# Nanobody substitutions against a Corallococcus PilZ domain protein

A tyrosine was the one aromatic residue at the site studied here, among arginines, a few acidic residues and a nonpolar stretch of methionine, leucine and proline. The target was a PilZ domain-containing protein from Corallococcus, possibly one domain of it, and the binder was a 124-residue nanobody. All structures and binding outcomes came from a prediction model, and none was measured experimentally.

Target sequence: MHLPRAVPRFEHRLAVRLRGMLPLYTRDVSASGFCAEMLQPMKAGDLVEGALLLGDEEVPFQARVMWSRRSAGERTRGRCGVRFVTIGEDFQRRLEAFRRLQGRRLIRWFT

Starting nanobody: QVQLQESGGGLVQAGESLRLSCAASGGTYPPNAMGWFRQAPGKEREFVASIILSIGSTYAMDFVKGRFTISRDNSKNTLYLQMNSLKPEDTAVYYCAADVISYSGGGSDVDYYWGQGTQVTVSS

Folding the sequences together gives this model.
């Protein structure tokens, strides 16, 4: 019966499923790519295939790793930024629609 | 801090089955996804299967396709790996892993946790 804090369940991070890894979680996502934390760093220049999860829907993509680095002081975590090479043609509209719904559920309306 | 404890490993004959368990406890926030990795002697740790807990989405590598099934117990924060039709090449230490999104101030971080592992040995 104990509910998680509302912010964690409705947050802006998107899960990303990549072959051979635990999911990644985006810090930023746009029509052109995303930045995420990762358990095992990918190498800059690599081409990766996966799916972004918009709610229950998977959006398949191919992307190129543009940068990858391990954070100082962290044993098992890095960050990466990727640029989409292929993704569904209506992804920008779907992303914007998803963010509007998620924004209504987040406590980020004070500025 | 999330703590992960694996159990269920052992010595079995080829073709037999085992079920591994991973109990997650502690921490302010529950895991978002959990998974299994394995490491055979002299080899790198490799991903086996994962589940995204919020939606129940599972994924497993082709080398265990149709033989291993990842699942969870909704009431107890326990992850399972059902391993059927075991082969000697499945011999490894199996590790549970979890990711946790934690919240602090106006931001969030993703952290990863490992269990200590459970040995699975499959003899021919």
């Amino acid at each position: 019966m104990h509910l998680p804090r509302a912010v964690p369940r409705f947050e802006h991070r998107l899960a990303v499923r990549l072959r051979g890894m635990l999911p990644l979680y985006t810090r930023d996502v746009s029509a052109s790519g995303f930045c995420a934390e990762m358990l095992q760093p990918m190498k800059a220049g690599d081409l990766v295939e996966g799916a972004l999860l918009l709610g229950d829907e998977e959006v398949p993509f191919q992307a190129r790793v543009m940068w990858s680095r391990r954070s100082a002081g962290e044993r098992t975590r890095g960050r990466c930024g990727v640029r989409f090479v292929t993704i569904g043609e209506d992804f920008q509209r779907r992303l914007e629609a998803f963010r509007r719904l998620q924004g209504r559920r987040l406590i980020r309306w004070f500025t | 801090q999330v703590q992960l404890q694996e159990s269920g490993g052992g010595l079995v004959q080829a073709g037999e089955s085992l079920r591994l368990s991973c109990a997650a406890s502690g921490g302010t926030y529950p895991p978002n996804a959990m998974g299994w990795f394995r490491q055979a002697p002299g080899k790198e740790r490799e991903f086996v299967a994962s589940i995204i807990l919020s939606i129940g989405s599972t994924y497993a590598m082709d080398f265990v396709k149709g033989r291993f099934t990842i699942s969870r117990d909704n009431s107890k924060n326990t992850l399972y790996l059902q391993m059927n039709s075991l082969k000697p090449e499945d011999t490894a230490v199996y590790y549970c892993a979890a990711d946790v999104i934690s919240y602090s101030g106006g931001g969030s971080d993703v952290d990863y946790y490992w269990g200590q592992g459970t040995q699975v040995t499959v003899s021919s």

Numbering runs sequentially along each chain, without an antibody numbering scheme. Every substitution was in the nanobody, and each step was compared with the working design, the best one up to that point.

At the start, the nanobody's CDR1 lay against target P23 and Y25, and its CDR2 against target R17. Framework F37 and F47 met target L22, while CDR3 reached target R13, Y25, E37 to L39, and R77.

## Step 1: S57T + D111Y + Y112A

The calculation strongly disfavored this set. In CDR2, S57 had hydrogen-bonded to target R17. In CDR3, D111 had formed a salt bridge with target R77, and Y112 had packed against target L22, M38, L39 and R77. The variant had no reliable pose, but removing both a charge pair and a large ring plausibly cost it support.

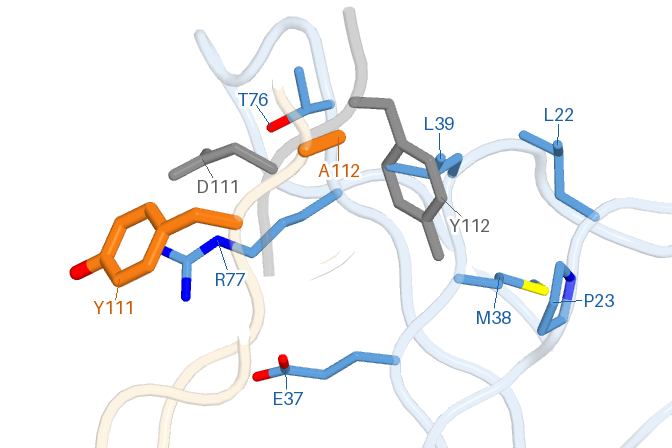
Y112A and D111Y near target L22, M38, L39 and R77, with old side chains gray, new ones orange and target residues blue. These views use one predicted model apiece and draw its polar contacts as dashes; a bond that most other predictions lack is treated as absent in the text.

## Step 2: S50R + D99G + Y103S

This variant scored far below the working design. S50 in CDR2 had hydrogen-bonded to target R17, D99 in CDR3 to target Y25, and Y103 had no lasting contact. The model could not place the variant with confidence. Arginine at 50 may have brought bulk and like charge too near R17, while glycine left no side chain for Y25.

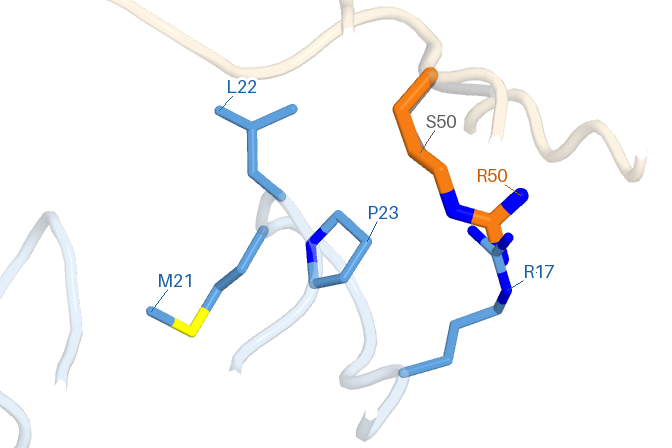
S50R laid onto the earlier design's pose, near target R17, M21, L22 and P23.

## Step 3: D99T + Y103S + V110I

Predicted binding was greatly improved, and these three CDR3 substitutions entered the working design. T99 gave up aspartate's hydrogen bond to target Y25 but still packed on it. I110 touched target R13, Y25 and E37 as valine had, without the backbone hydrogen bond to R77. S103 stayed clear of the target.

Nanobody N32 gained a backbone hydrogen bond to target Y25, Q1 a hydrogen bond to target R75, and S50 packing on target P23, while D111 lost its salt bridge. A small neutral residue at 99 may suit the tyrosine ring better than a charge, though no substitution was isolated.

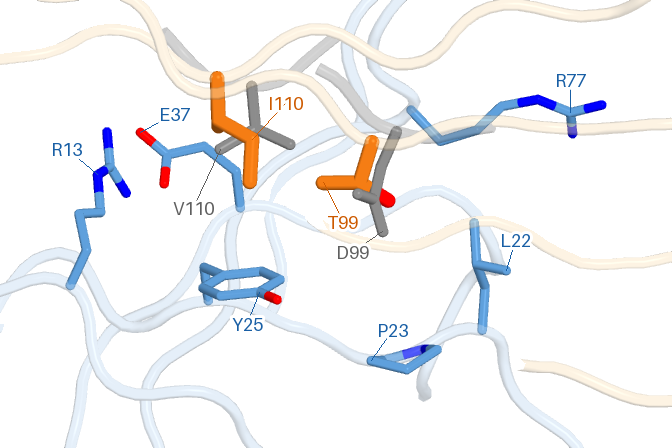
V110I and D99T near target R13, P23, Y25 and E37.

## Step 4: I52V + I110L + D111E

The predicted effect was negative. In CDR2, the shorter V52 kept target A15, P23 and L53 but no longer reached R17. L110 lost target R13, and E111 packed on target R75 as aspartate had. Nanobody S50 and S57 each lost a hydrogen bond to R17, so even these conservative changes appeared to loosen the hold on the arginines.

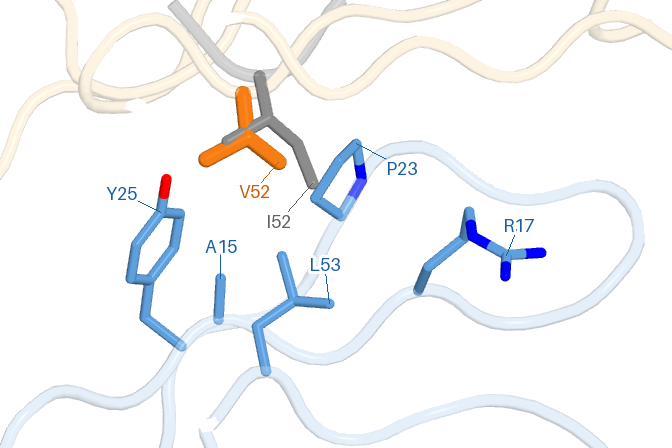
I52V near target A15, R17, P23 and L53.

## Step 5: N32S + I110V + Y112F

This combination ranked better and became the working design. S32 in CDR1 preserved the packing and backbone hydrogen bond with target Y25. Restored V110 touched target R13 and E37 but not Y25.

F112 lost tyrosine's hydrogen bond to the target E37 backbone, but added packing on E37 and T76 to that on L22, M38, L39 and R75. Its backbone remained bonded to the R75 backbone. A ring without a hydroxyl may fit this partly nonpolar patch better, although the gain belonged to the whole set.

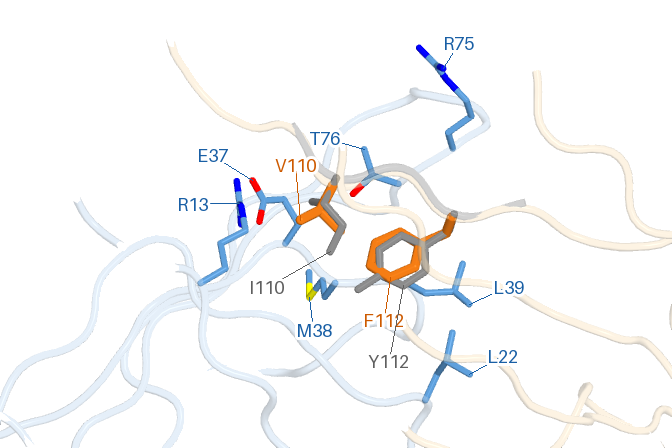
Y112F and I110V near target R13, L22, E37, M38, L39 and R75.

## Step 6: A33M + I55H + Y59Q

The calculation disfavored these substitutions. M33 in CDR1 reached beyond target P23 and Y25 to A15 and L24. In CDR2, H55 kept target L53 but lost D56, and Q59 traded packing on target R17 for R19 and hydrogen bonds to the backbone of L18, G20 and M21.

CDR3 gained contacts with target R77, but nanobody S32 and F112 lost their backbone hydrogen bonds, and F112 left target L22. The new contacts apparently did not repay those losses.

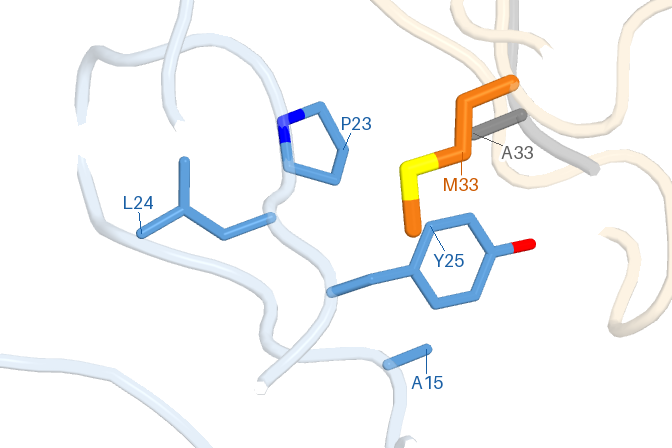
A33M near target A15, P23, L24 and Y25.

## Step 7: I52Y + I55F + D109Q

Predicted binding was sharply reduced. Y52 packed on target R17 and hydrogen-bonded to its backbone but lost L53, while F55 kept L53 and lost D56. Position 109 in CDR3 only grazed the target before and after. Nanobody S57 lost its bond to R17, and F112 came away from target R75, suggesting that the two new rings in CDR2 disturbed the wider fit.

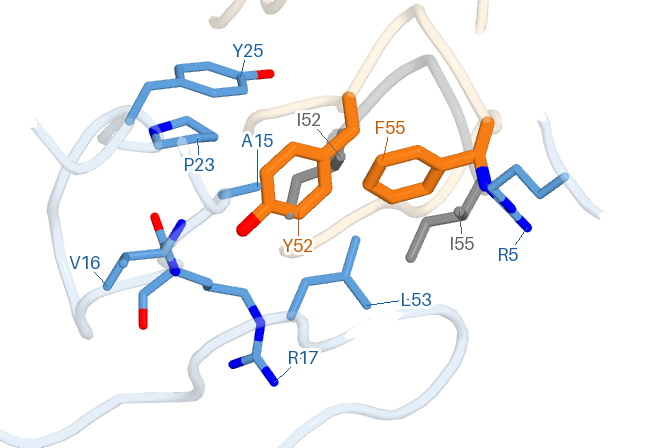
I52Y and I55F near target A15, R17, P23 and L53.

## Step 8: T58Y + Y59F + A97R

The variant ranked far worse. The substituted positions' contacts explained little: F59 still packed on target R17, Y58 only brushed it, and R97 brushed target L22 and L39 as alanine had. However, nanobody F47 and F112 both lost L22, and F37 lost target Q40. A long charged side chain at the base of CDR3 may have unsettled this nonpolar region.

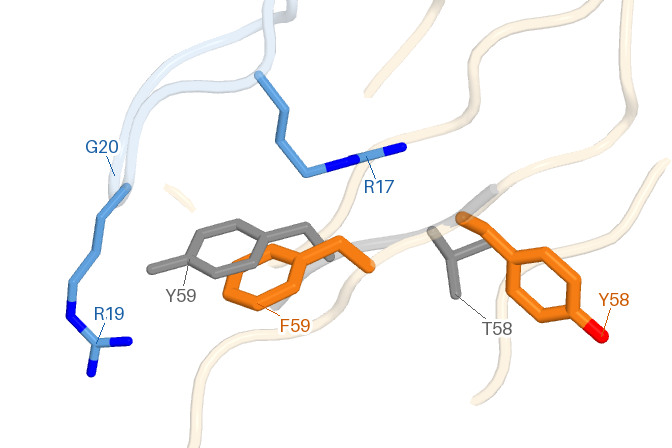
Y59F and T58Y near target R17, R19 and G20.

## Step 9: Y59K + S108R + F112M

The predicted effect was strongly negative. K59 still packed on target R17, now pairing like charges. R108 in CDR3 kept the backbone hydrogen bond to target R13, lost serine's side-chain bond, and sat near target R27. M112 held target E37, M38 and L39 but lost L22, R75 and T76. Both charge repulsion and the missing ring could have contributed.

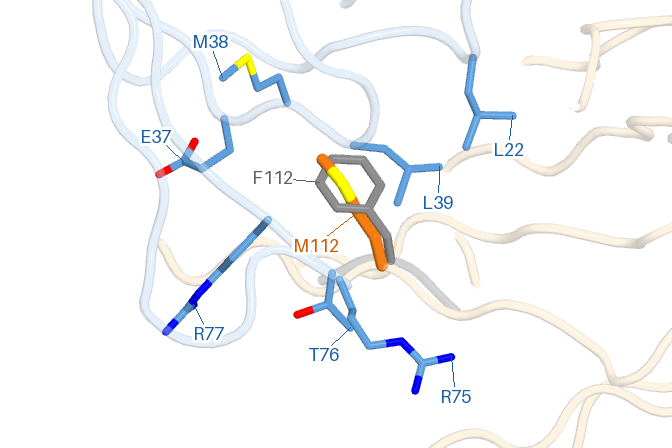
F112M near target L22, E37, M38, L39, R75 and T76.

## Step 10: S32K + S50G + A97Y

This set scored below the working design. K32 made the same contacts with target Y25 as serine, and Y97 gained packing on target L22. G50 lost target P23, while nanobody F47 lost target G20 and S57 its bond to target R17. The weaker contact around CDR2 may have outweighed the added ring.

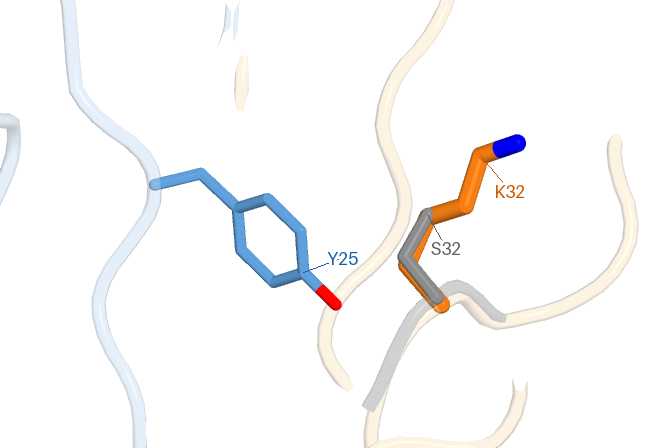
S32K beside target Y25.

## Step 11: S32L + S57P + D109N

Predicted binding was reduced. L32 retained target Y25 and added F10, and N109 stayed peripheral. Proline at 57, having no hydroxyl, gave up serine's hydrogen bond to target R17. That was one plausible cost, alongside lost packing of nanobody F47, I101 and F112 on target L22, R13 and R75, respectively.

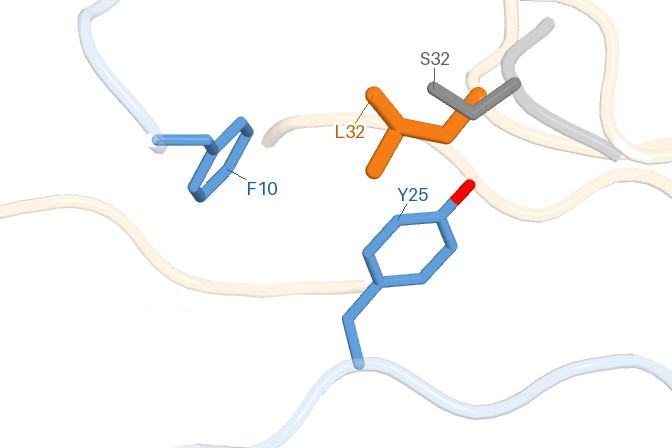
S32L near target F10 and Y25.

## Step 12: T99A + S108L + F112L

These substitutions ranked worse. A99 no longer packed on target Y25. L108 lost the side-chain hydrogen bond to target R13, though it reached R9, F10 and R27. L112 kept the backbone bond to target R75 but packed only on L39, which nanobody W114 lost. Alanine and leucine were probably too small to replace threonine and phenylalanine here.

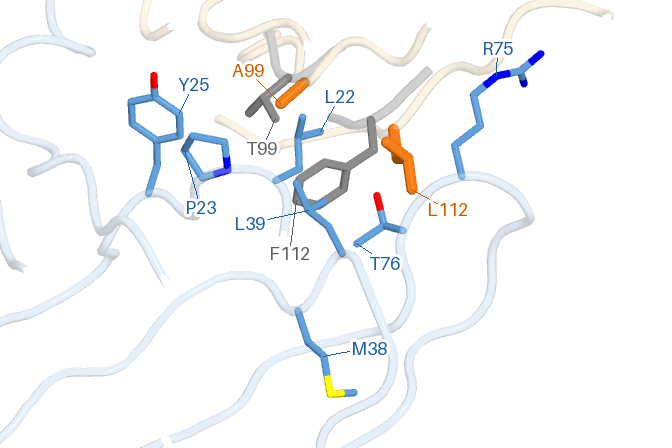
F112L and T99A near target L22, Y25, M38, L39 and R75.

## Step 13: S50N + T99P + V110L

The variant scored far below the working design. S50 had rested on target P23, T99 on Y25, and V110 on R13 and E37. No trustworthy pose emerged to show what replaced those contacts. Proline may have distorted the start of CDR3, and asparagine may have crowded position 50.

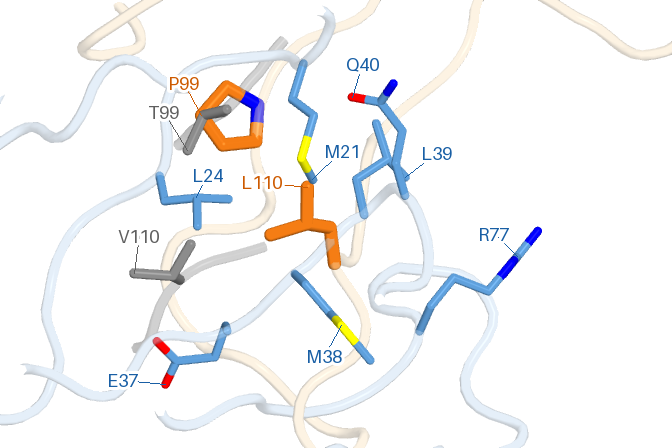
V110L and T99P laid onto the earlier design's pose, near target L24, E37, M38 and L39.

## Step 14: I55H + S108E + F112W

The set was disfavored by the calculation, and the pose shifted. H55 kept target L53 and exchanged D56 for a hydrogen bond to the G55 backbone. E108 formed a salt bridge with target R13. W112 kept target E37, M38 and L39 and reached R77, but lost L22, R75 and T76. The larger ring may have forced the shift, offsetting any benefit from the charge pair.

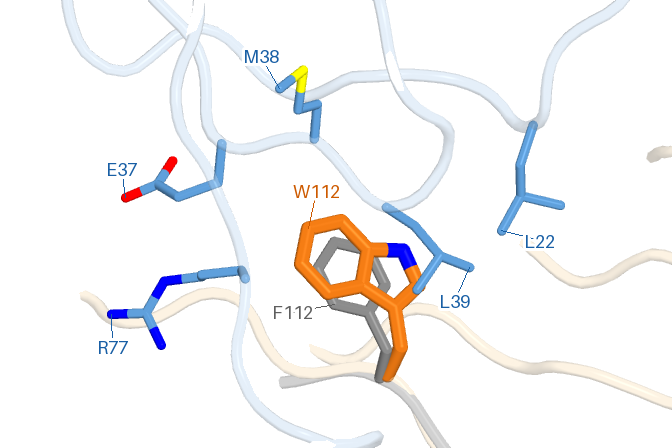
F112W near target L22, E37, M38, L39 and R77, with the old binder laid onto the new pose.

## Step 15: S32M + M34V + T99Y

The predicted effect was negative. In CDR1, M32 preserved the contacts with target Y25, and V34 grazed target L22 as methionine had. Y99 kept Y25, bonded to its backbone and added target L24. However, nanobody S108 lost its backbone bond to target R13, and V110 and F112 lost packing on target R13 and R75, respectively. The bulky ring may have displaced the rest of CDR3.

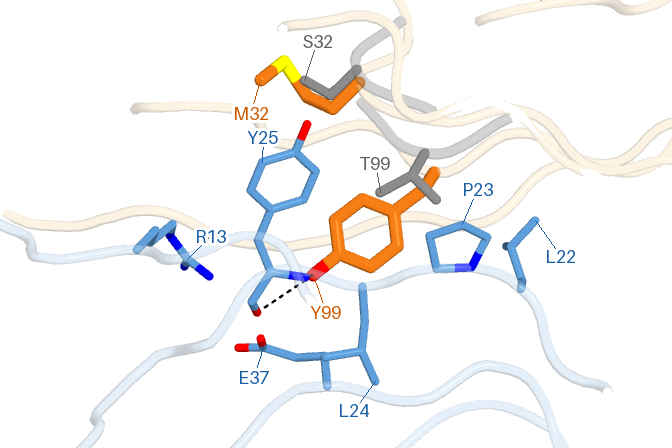
T99Y and S32M near target R13, L24 and Y25.

## Step 16: G35R + S50D + D109E

This variant ranked far worse and yielded no dependable pose. G35 in CDR1 had only skimmed target L22, S50 had packed on target P23, and D109 had skimmed target R13. Larger, charged side chains at 35 and 50 were probably poor partners for the leucine and proline.

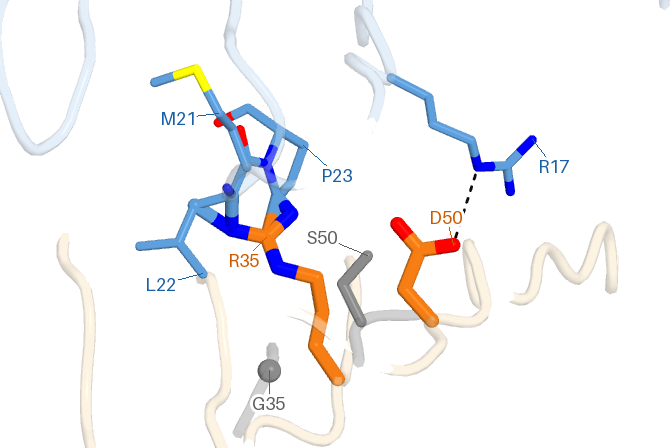
S50D and G35R laid near target R17, M21, L22 and P23.

## The final design

The working design from step 5 was the best overall, ranking far better than the start with a confidently predicted interface. It carried N32S + D99T + Y103S + Y112F, with position 110 back at valine.

Final nanobody: QVQLQESGGGLVQAGESLRLSCAASGGTYPPSAMGWFRQAPGKEREFVASIILSIGSTYAMDFVKGRFTISRDNSKNTLYLQMNSLKPEDTAVYYCAATVISSSGGGSDVDFYWGQGTQVTVSS

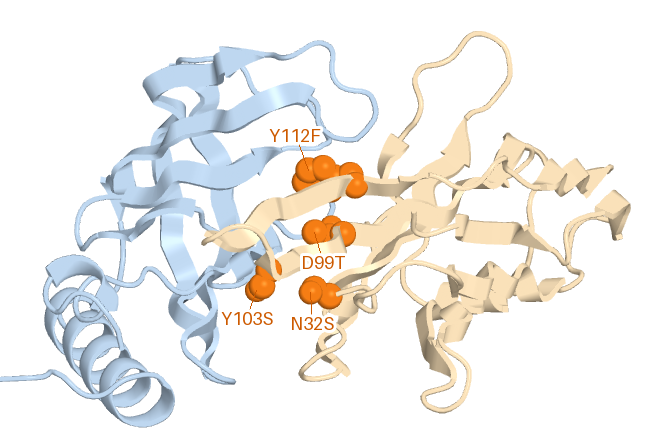
The final complex, with the target pale blue, the nanobody pale orange and side chains that differ from the start as orange spheres.

## What the target wants from a binder

Because substitutions came in groups, these preferences were inferred rather than isolated. The predictions favored nonpolar cover over target G20 to P23 and L39, supplied by nanobody F37, F47, M61, W114 and F112. Phenylalanine at 112 spanned target L22, E37 to L39, R75 and T76, and sets that replaced it with methionine, leucine or tryptophan all ranked worse.

Around target P23 and Y25, the predictions favored small neutral side chains at nanobody S32, A33, S50 and T99, with I101 alongside. Isoleucines at 52 and 55 suited target L53, and valine or isoleucine at 110 suited target R13 and E37. The arginines were met by uncharged partners: nanobody S57 and Y59 for target R17, S108 for R13, and Y113 for R75.

The predictions argued against new charges near target L22 and P23, positive residues beside its arginines, and extra bulk at nanobody positions 33, 52, 97 and 99. They did not favor sets that gained a salt bridge or hydrogen bond while giving up the existing fit.